# Side-chain chemistry at an antibody interface with bacterial acylphosphatase

An exposed β-sheet presents charged, polar and aliphatic side chains close together, and a binder must cover them while replacing the hydrogen bonds they would otherwise make with water. Such a surface on a bacterial acylphosphatase was the target for the antibody Fv examined here. All complexes were modeled, and all binding outcomes were predicted from them rather than measured.

Target sequence: MKNLVADVSGIVQGVGFRYFVEQTAVQLGVDARADNMDDGTVHIVASGDEQRLLRLVELLRQGSRYSSVDHVDYTITDRCA

Starting Fv: VH: QVQLQESGPGLVKPSETLSLTCTVSGFSVSGAHVHWVRQAPGKGLEWLGVIYGGRDIYYNTPFTSRLTISVDTSKNQFSLKLSSVTAADTAVYYCARSRLTALEHWGQGTLVTVSS VL: EIVLTQSPDFQSVTPKEKVTITCRASQSVLDLLHWYQQKPDQSPKLLIKHASTLHSGIPSRFSGSGSGTDFTLTINSLEAEDAATYYCQQTYRLPPTFGQGTKLEIK

Co-folded model of the target and the binder:
Amino acid sequence: MKNLVADVSGIVQGVGFRYFVEQTAVQLGVDARADNMDDGTVHIVASGDEQRLLRLVELLRQGSRYSSVDHVDYTITDRCA
Amino acid sequence: QVQLQESGPGLVKPSETLSLTCTVSGFSVSGAHVHWVRQAPGKGLEWLGVIYGGRDIYYNTPFTSRLTISVDTSKNQFSLKLSSVTAADTAVYYCARSRLTALEHWGQGTLVTVSS
Amino acid sequence: EIVLTQSPDFQSVTPKEKVTITCRASQSVLDLLHWYQQKPDQSPKLLIKHASTLHSGIPSRFSGSGSGTDFTLTINSLEAEDAATYYCQQTYRLPPTFGQGTKLEIK
Repeated sequence: MKNLVADVSGIVQGVGFRYFVEQTAVQLGVDARADNMDDGTVHIVASGDEQRLLRLVELLRQGSRYSSVDHVDYTITDRCA
Repeated sequence: QVQLQESGPGLVKPSETLSLTCTVSGFSVSGAHVHWVRQAPGKGLEWLGVIYGGRDIYYNTPFTSRLTISVDTSKNQFSLKLSSVTAADTAVYYCARSRLTALEHWGQGTLVTVSS
Repeated sequence: EIVLTQSPDFQSVTPKEKVTITCRASQSVLDLLHWYQQKPDQSPKLLIKHASTLHSGIPSRFSGSGSGTDFTLTINSLEAEDAATYYCQQTYRLPPTFGQGTKLEIK
């Protein structure tokens, strides 16, 4: 069981991206929280199996229908906040 | 423009608590991640901990019992407290900002000497 | 914890030559490796993020390459102001860790 901390840049606020993250996490069987940041990025904290978390990152790079993802930056940890 | 500035006493006695403040401007406390990094004289960089978005705090494992990171959003200030210090804690202490994982902006650093 | 080993520890270099610094990780960090420059009595400055992306305001003579475990910082046509200590950093796993540093001096 691992944690993921990620930040996603691009056109990712106001375009359904947080909902996309939450639905994708449900489909993968991981827990996730997504928050809009004041700089226009989305901050994500997730927990689950490491391989599923890495799959989440891969899907975040594709983004939702109306989003444009420039970069996904992330860190894997054994610890919760 | 983004700025970070460390402040605090330059001399701390062994067994006491080192207390530092990082005052920030040019970004929202909730819009970035603030890290603490230290560097002993003539040595490399050592990551101490982070507060993500003014909210989620993670510490480097050796420091979990001695280190407290906190934020005061009304003052745009981050704080570091390191208890039970020894000479091994003598270092330049930096606060640094990331929006992604890389540390894009650094404070000037402040030297803290632990000595009787 | 992921250990980053830099090579060389120290190099004395001639202006206008090409300089290569390597960083090897004890396990894969994908492309989540960053390079910093630190001049004496100064704070570190970000040069390269995500292995190969040049940070805003950094001269184009700096470049980075690599992925997984093996990474390289290259300085094409070294300038006197590039005398500094260079650090790699991984952020793939907590704690983020730094290499031990590579000090460049000008002959």

Numbering is sequential along each chain, and antibody residues are marked heavy or light. Each design was made from, and compared with, the best one so far, termed the working design.

1. Heavy Y58V shortened a CDR-H2 side chain in the starting Fv, which could not be placed reliably on the target. The change was predicted to be neutral and was not kept. The valine made no consistent target contact.

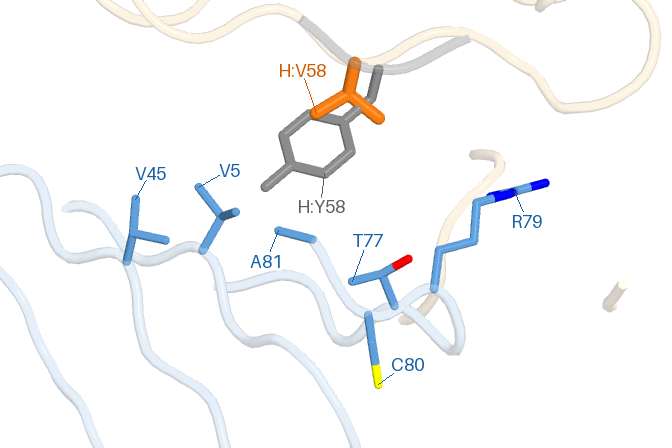
Heavy Y58V near target V5, V45 and R79, with the old side chain gray, the new one orange and target residues blue. The close-ups each come from a single predicted structure, whose polar contacts are dashed; a bond that most other predictions lack is treated as absent in the text.

2. Heavy T101N and light Y92F altered CDR-H3 and CDR-L3, whose contacts were still undefined. The predicted effect was positive, and both entered the working design. Heavy N101 hydrogen-bonded to target D73 and T75, while light F92 lay against target Y74 and paired its backbone with target I76. The two loops plausibly anchored the Fv along one strand, although their contributions could not be separated.

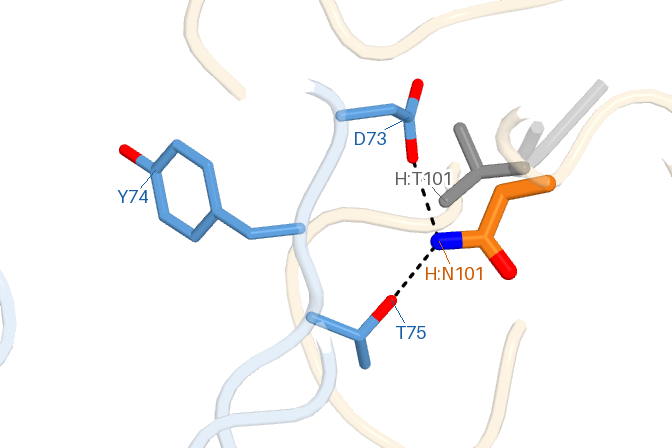
Heavy T101N beside target D73, Y74 and T75.

3. Heavy D56G removed a CDR-H2 carboxylate that formed a salt bridge with target R33. Predicted affinity was far lower, and the aspartate stayed. The Fv no longer had a well-defined placement, suggesting that the ion pair helped orient it; glycine may also have loosened the loop.

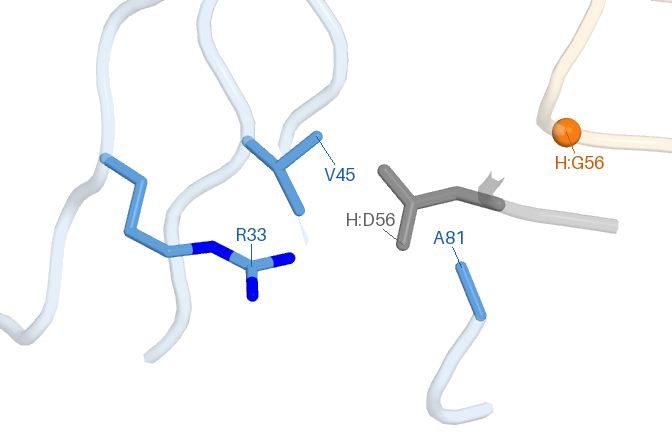
Heavy D56G with target R33, V45 and A81.

4. Light F92E and L94D replaced hydrophobic side chains, the first resting on target Y74 and the second on target T75 and T77. The pair was predicted to be beneficial and was carried forward. Light E92 added a hydrogen bond to target Y74, and light D94 hydrogen-bonded to target T77 and formed a salt bridge with target R79. Both kept their backbone bonds to target I76, so the acids probably supplemented the existing strand pairing.

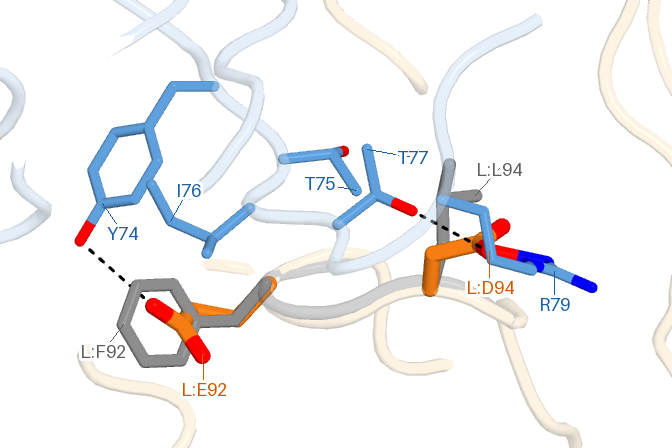
Light F92E and L94D along target Y74 to T77 and R79.

5. Heavy N101R lengthened the residue that hydrogen-bonded to target D73 and T75. The predicted effect was negative, and asparagine was retained. Arginine reached target D7 with a salt bridge and bonded to T75 and the backbone of V5 and D73. However, light L30 and L32 left target Y74, and heavy Y59 lost its backbone bond to target R79. In this setting, accommodating arginine apparently cost more than it returned.

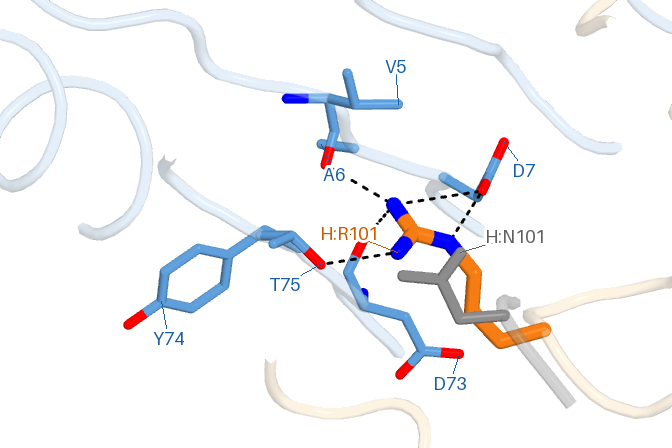
Heavy N101R among target V5, D7, D73 and T75.

6. Light D94L restored leucine where aspartate engaged target I76, T77 and R79. Predicted affinity was lower, so the working design kept aspartate. Leucine touched target T75 and T77 without making the aspartate's polar bonds, and light E92 lost its hydrogen bond to target Y74. Those interactions, including the salt bridge, seemed to matter at this stage.

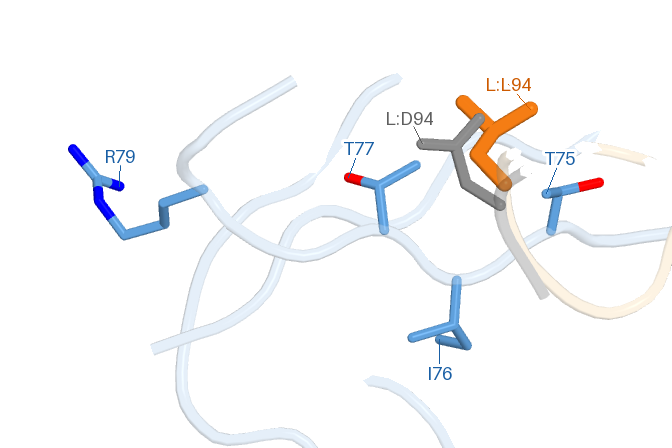
Light D94L opposite target T75, I76, T77 and R79.

7. Heavy L100M exchanged a CDR-H3 leucine lying against target D7, S9 and D73. The change was predicted to be strongly beneficial and was adopted. Methionine kept those contacts and extended to target V8, T41 and H71. Its flexible, unbranched chain probably followed the sheet more closely, outweighing a lost hydrogen bond between heavy H33 and target D7.

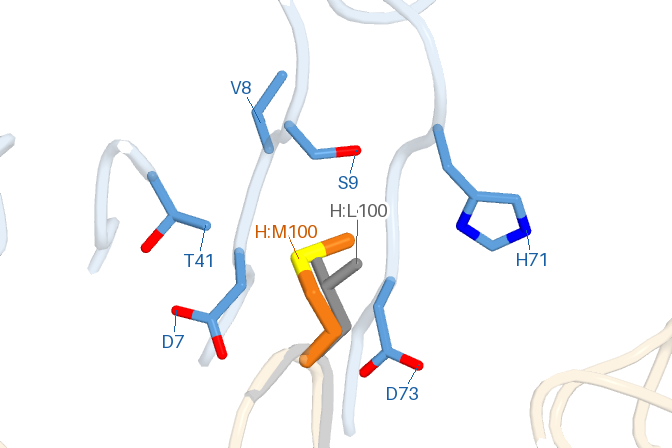
Heavy L100M against target D7, V8, S9, T41, H71 and D73.

8. Heavy G31R and R55E changed a glycine that grazed target M37 and D38, and an arginine that paired with target D35 while lying close to the like-charged target R33. Predicted affinity was much lower, and neither was kept. Heavy R31 formed a salt bridge with target D38, as did heavy E55 with target R33, but the link to target D35 disappeared. That loss, or strain from replacing glycine, may have outweighed the new pairs.

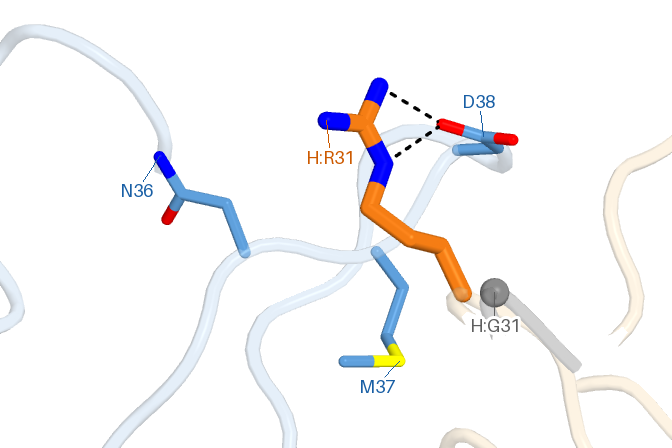
Heavy G31R beside target N36, M37 and D38.

9. Heavy A32S and light E92F replaced an alanine in slight contact with target M37 and a glutamate bonded to target Y74 and I76. The combination was predicted to be deleterious and was dropped. Serine remained peripheral, while phenylalanine touched target Y74 but made neither hydrogen bond. Their loss offered a likely explanation, although the serine could have contributed.

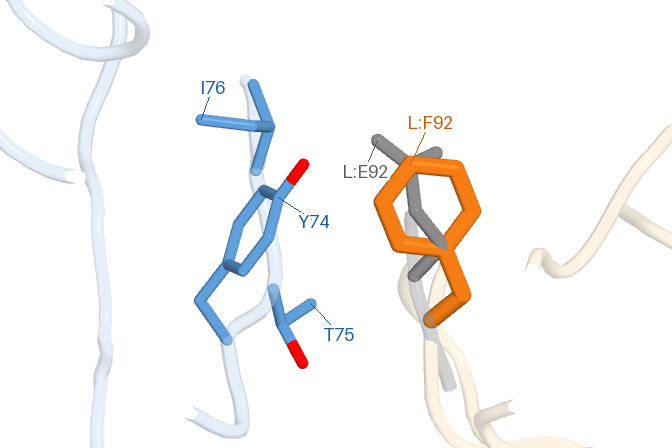
Light E92F with target Y74, T75 and I76.

10. Heavy Y52E and D56S removed a ring covering target V5 and H43, together with the carboxylate paired with target R33. The predicted effect was strongly negative, and the working design stood. No reliable complex emerged. Losing the aspartate, as in design 3, might have sufficed, so the cost of losing tyrosine remained uncertain.

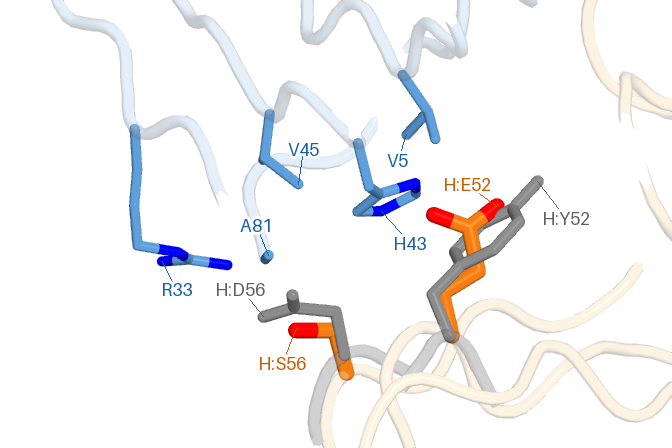
Heavy Y52E and D56S, laid onto the earlier design's pose, near target V5, R33 and H43.

11. Heavy R55K and D56T altered the salt-bridge partners of target D35 and R33, respectively. Predicted affinity was far lower, and both were discarded. Lysine preserved the pairing with target D35, whereas threonine offered target R33 only a hydrogen bond. Together with designs 3 and 10, this suggested that heavy position 56 needed a negative charge.

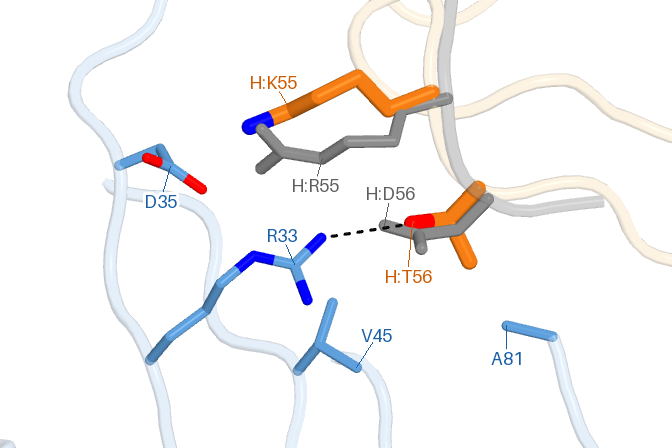
Heavy R55K and D56T facing target R33, D35 and A81.

12. Heavy R99H and light D94L replaced an arginine paired with target D39 and an aspartate that now bonded to target I76 and T77, but no longer to R79. The pair was predicted to be neutral and was not adopted. Histidine hydrogen-bonded to target D39, and leucine touched target T75. New hydrogen bonds elsewhere, to target D7, D38 and T75, may have offset the losses.

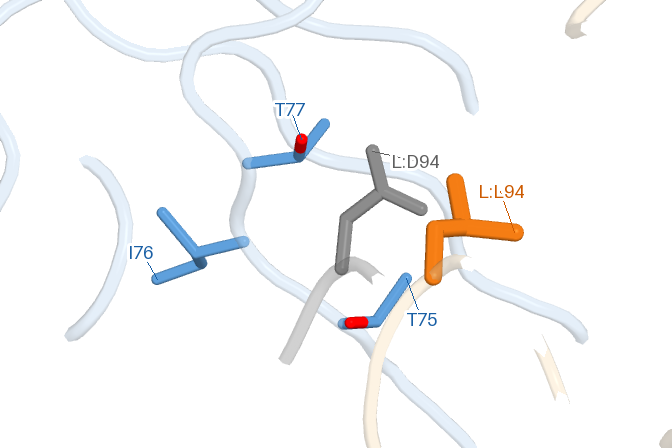
Light D94L beside target T75, I76 and T77.

13. Light H50T and T91Y changed a histidine that touched target H71 and hydrogen-bonded to target D73, and a threonine whose backbone bonded to target T75. This design was predicted to be strongly deleterious and was set aside. Light T50 lost the bond to target D73. Light Y91 kept its backbone bond, but heavy N101 lost its bond to target T75. Either the shortened side chain or crowding by the new ring could have been responsible.

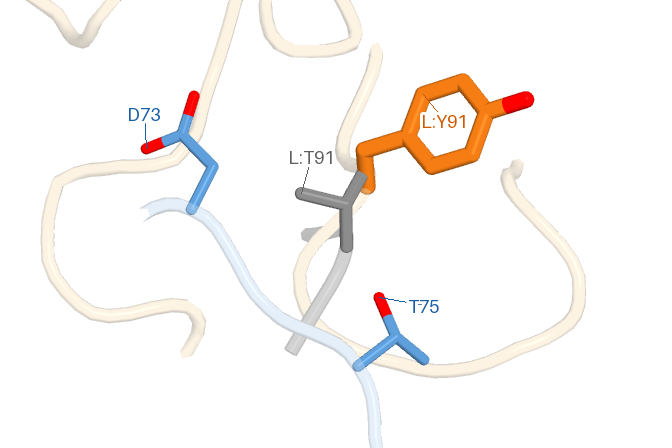
Light T91Y near target D73 and T75.

14. Heavy G31N and light D94L replaced the glycine skirting target M37 and D38 and the aspartate bonded to target I76 and T77. Predicted affinity was essentially unchanged, and the working design remained. Asparagine bonded to the backbone of target D38, while leucine rested on target T75 and T77 and retained the backbone pairing. Modest gains and losses possibly cancelled.

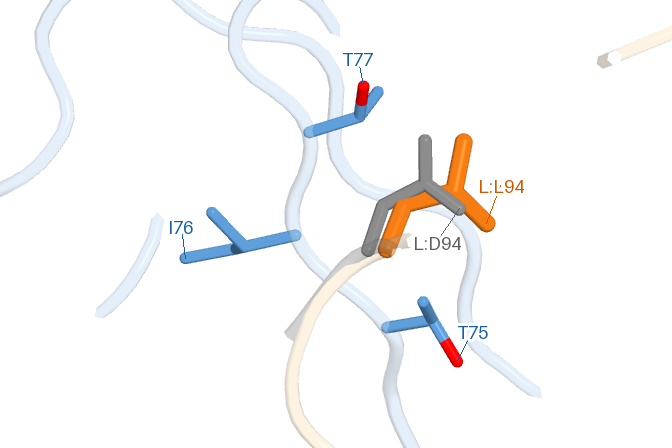
Light D94L along target T75, I76 and T77.

15. Heavy N101R and light D94L replaced the asparagine bonded to target D73 and T75 and the aspartate bonded to target I76 and T77. The predicted effect was strongly positive, and both were kept. Arginine formed a salt bridge with target D7, bonded to target T75 and the V5 backbone, and lay across target D73 and Y74; leucine rested against target R79. Each change alone had been predicted to be deleterious before heavy M100 was introduced. The methionine, the combination, or both may have allowed a different seating, but the contacts did not fully explain the reversal.

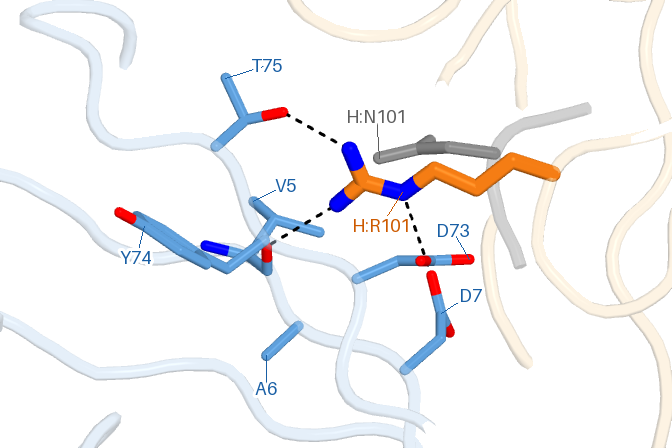
Heavy N101R with target V5, D7, D73, Y74 and T75.

Design 15 was the best overall, with a confidently modeled interface and far higher predicted affinity than the starting Fv. It carried heavy L100M, heavy T101R and light Y92E, while light position 94 had returned to leucine.

Final Fv: VH: QVQLQESGPGLVKPSETLSLTCTVSGFSVSGAHVHWVRQAPGKGLEWLGVIYGGRDIYYNTPFTSRLTISVDTSKNQFSLKLSSVTAADTAVYYCARSRMRALEHWGQGTLVTVSS VL: EIVLTQSPDFQSVTPKEKVTITCRASQSVLDLLHWYQQKPDQSPKLLIKHASTLHSGIPSRFSGSGSGTDFTLTINSLEAEDAATYYCQQTERLPPTFGQGTKLEIK

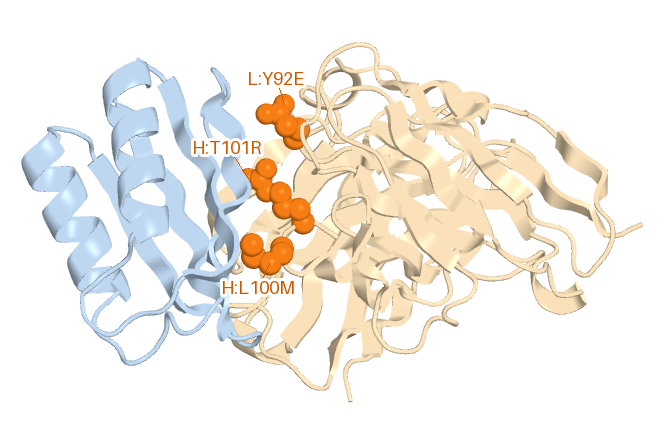
The whole final complex, with the target pale blue, the binder pale orange and side chains differing from the start as orange spheres.

Taken together, the predictions favored flexible hydrophobic packing at heavy 100, where methionine spread across the sheet, and an acid at heavy 56 facing target R33. At heavy 101 they favored a hydrogen-bond donor to target T75, with arginine reaching target D7 preferred over asparagine only alongside heavy M100 and light L94. Light 94 likewise depended on context, with aspartate preferred while it paired with target R79. Paired changes gave less direct support for glutamate at light 92, histidine at light 50, an aromatic ring at heavy 52 and a cation at heavy 55 near target D35. The predictions disfavored neutralizing heavy 56 and, more tentatively, placing large side chains at heavy 31 or light 91. They also disfavored designs 5 and 8, which gained salt bridges while giving up established contacts, so a new ion pair was best judged together with the rest of the interface.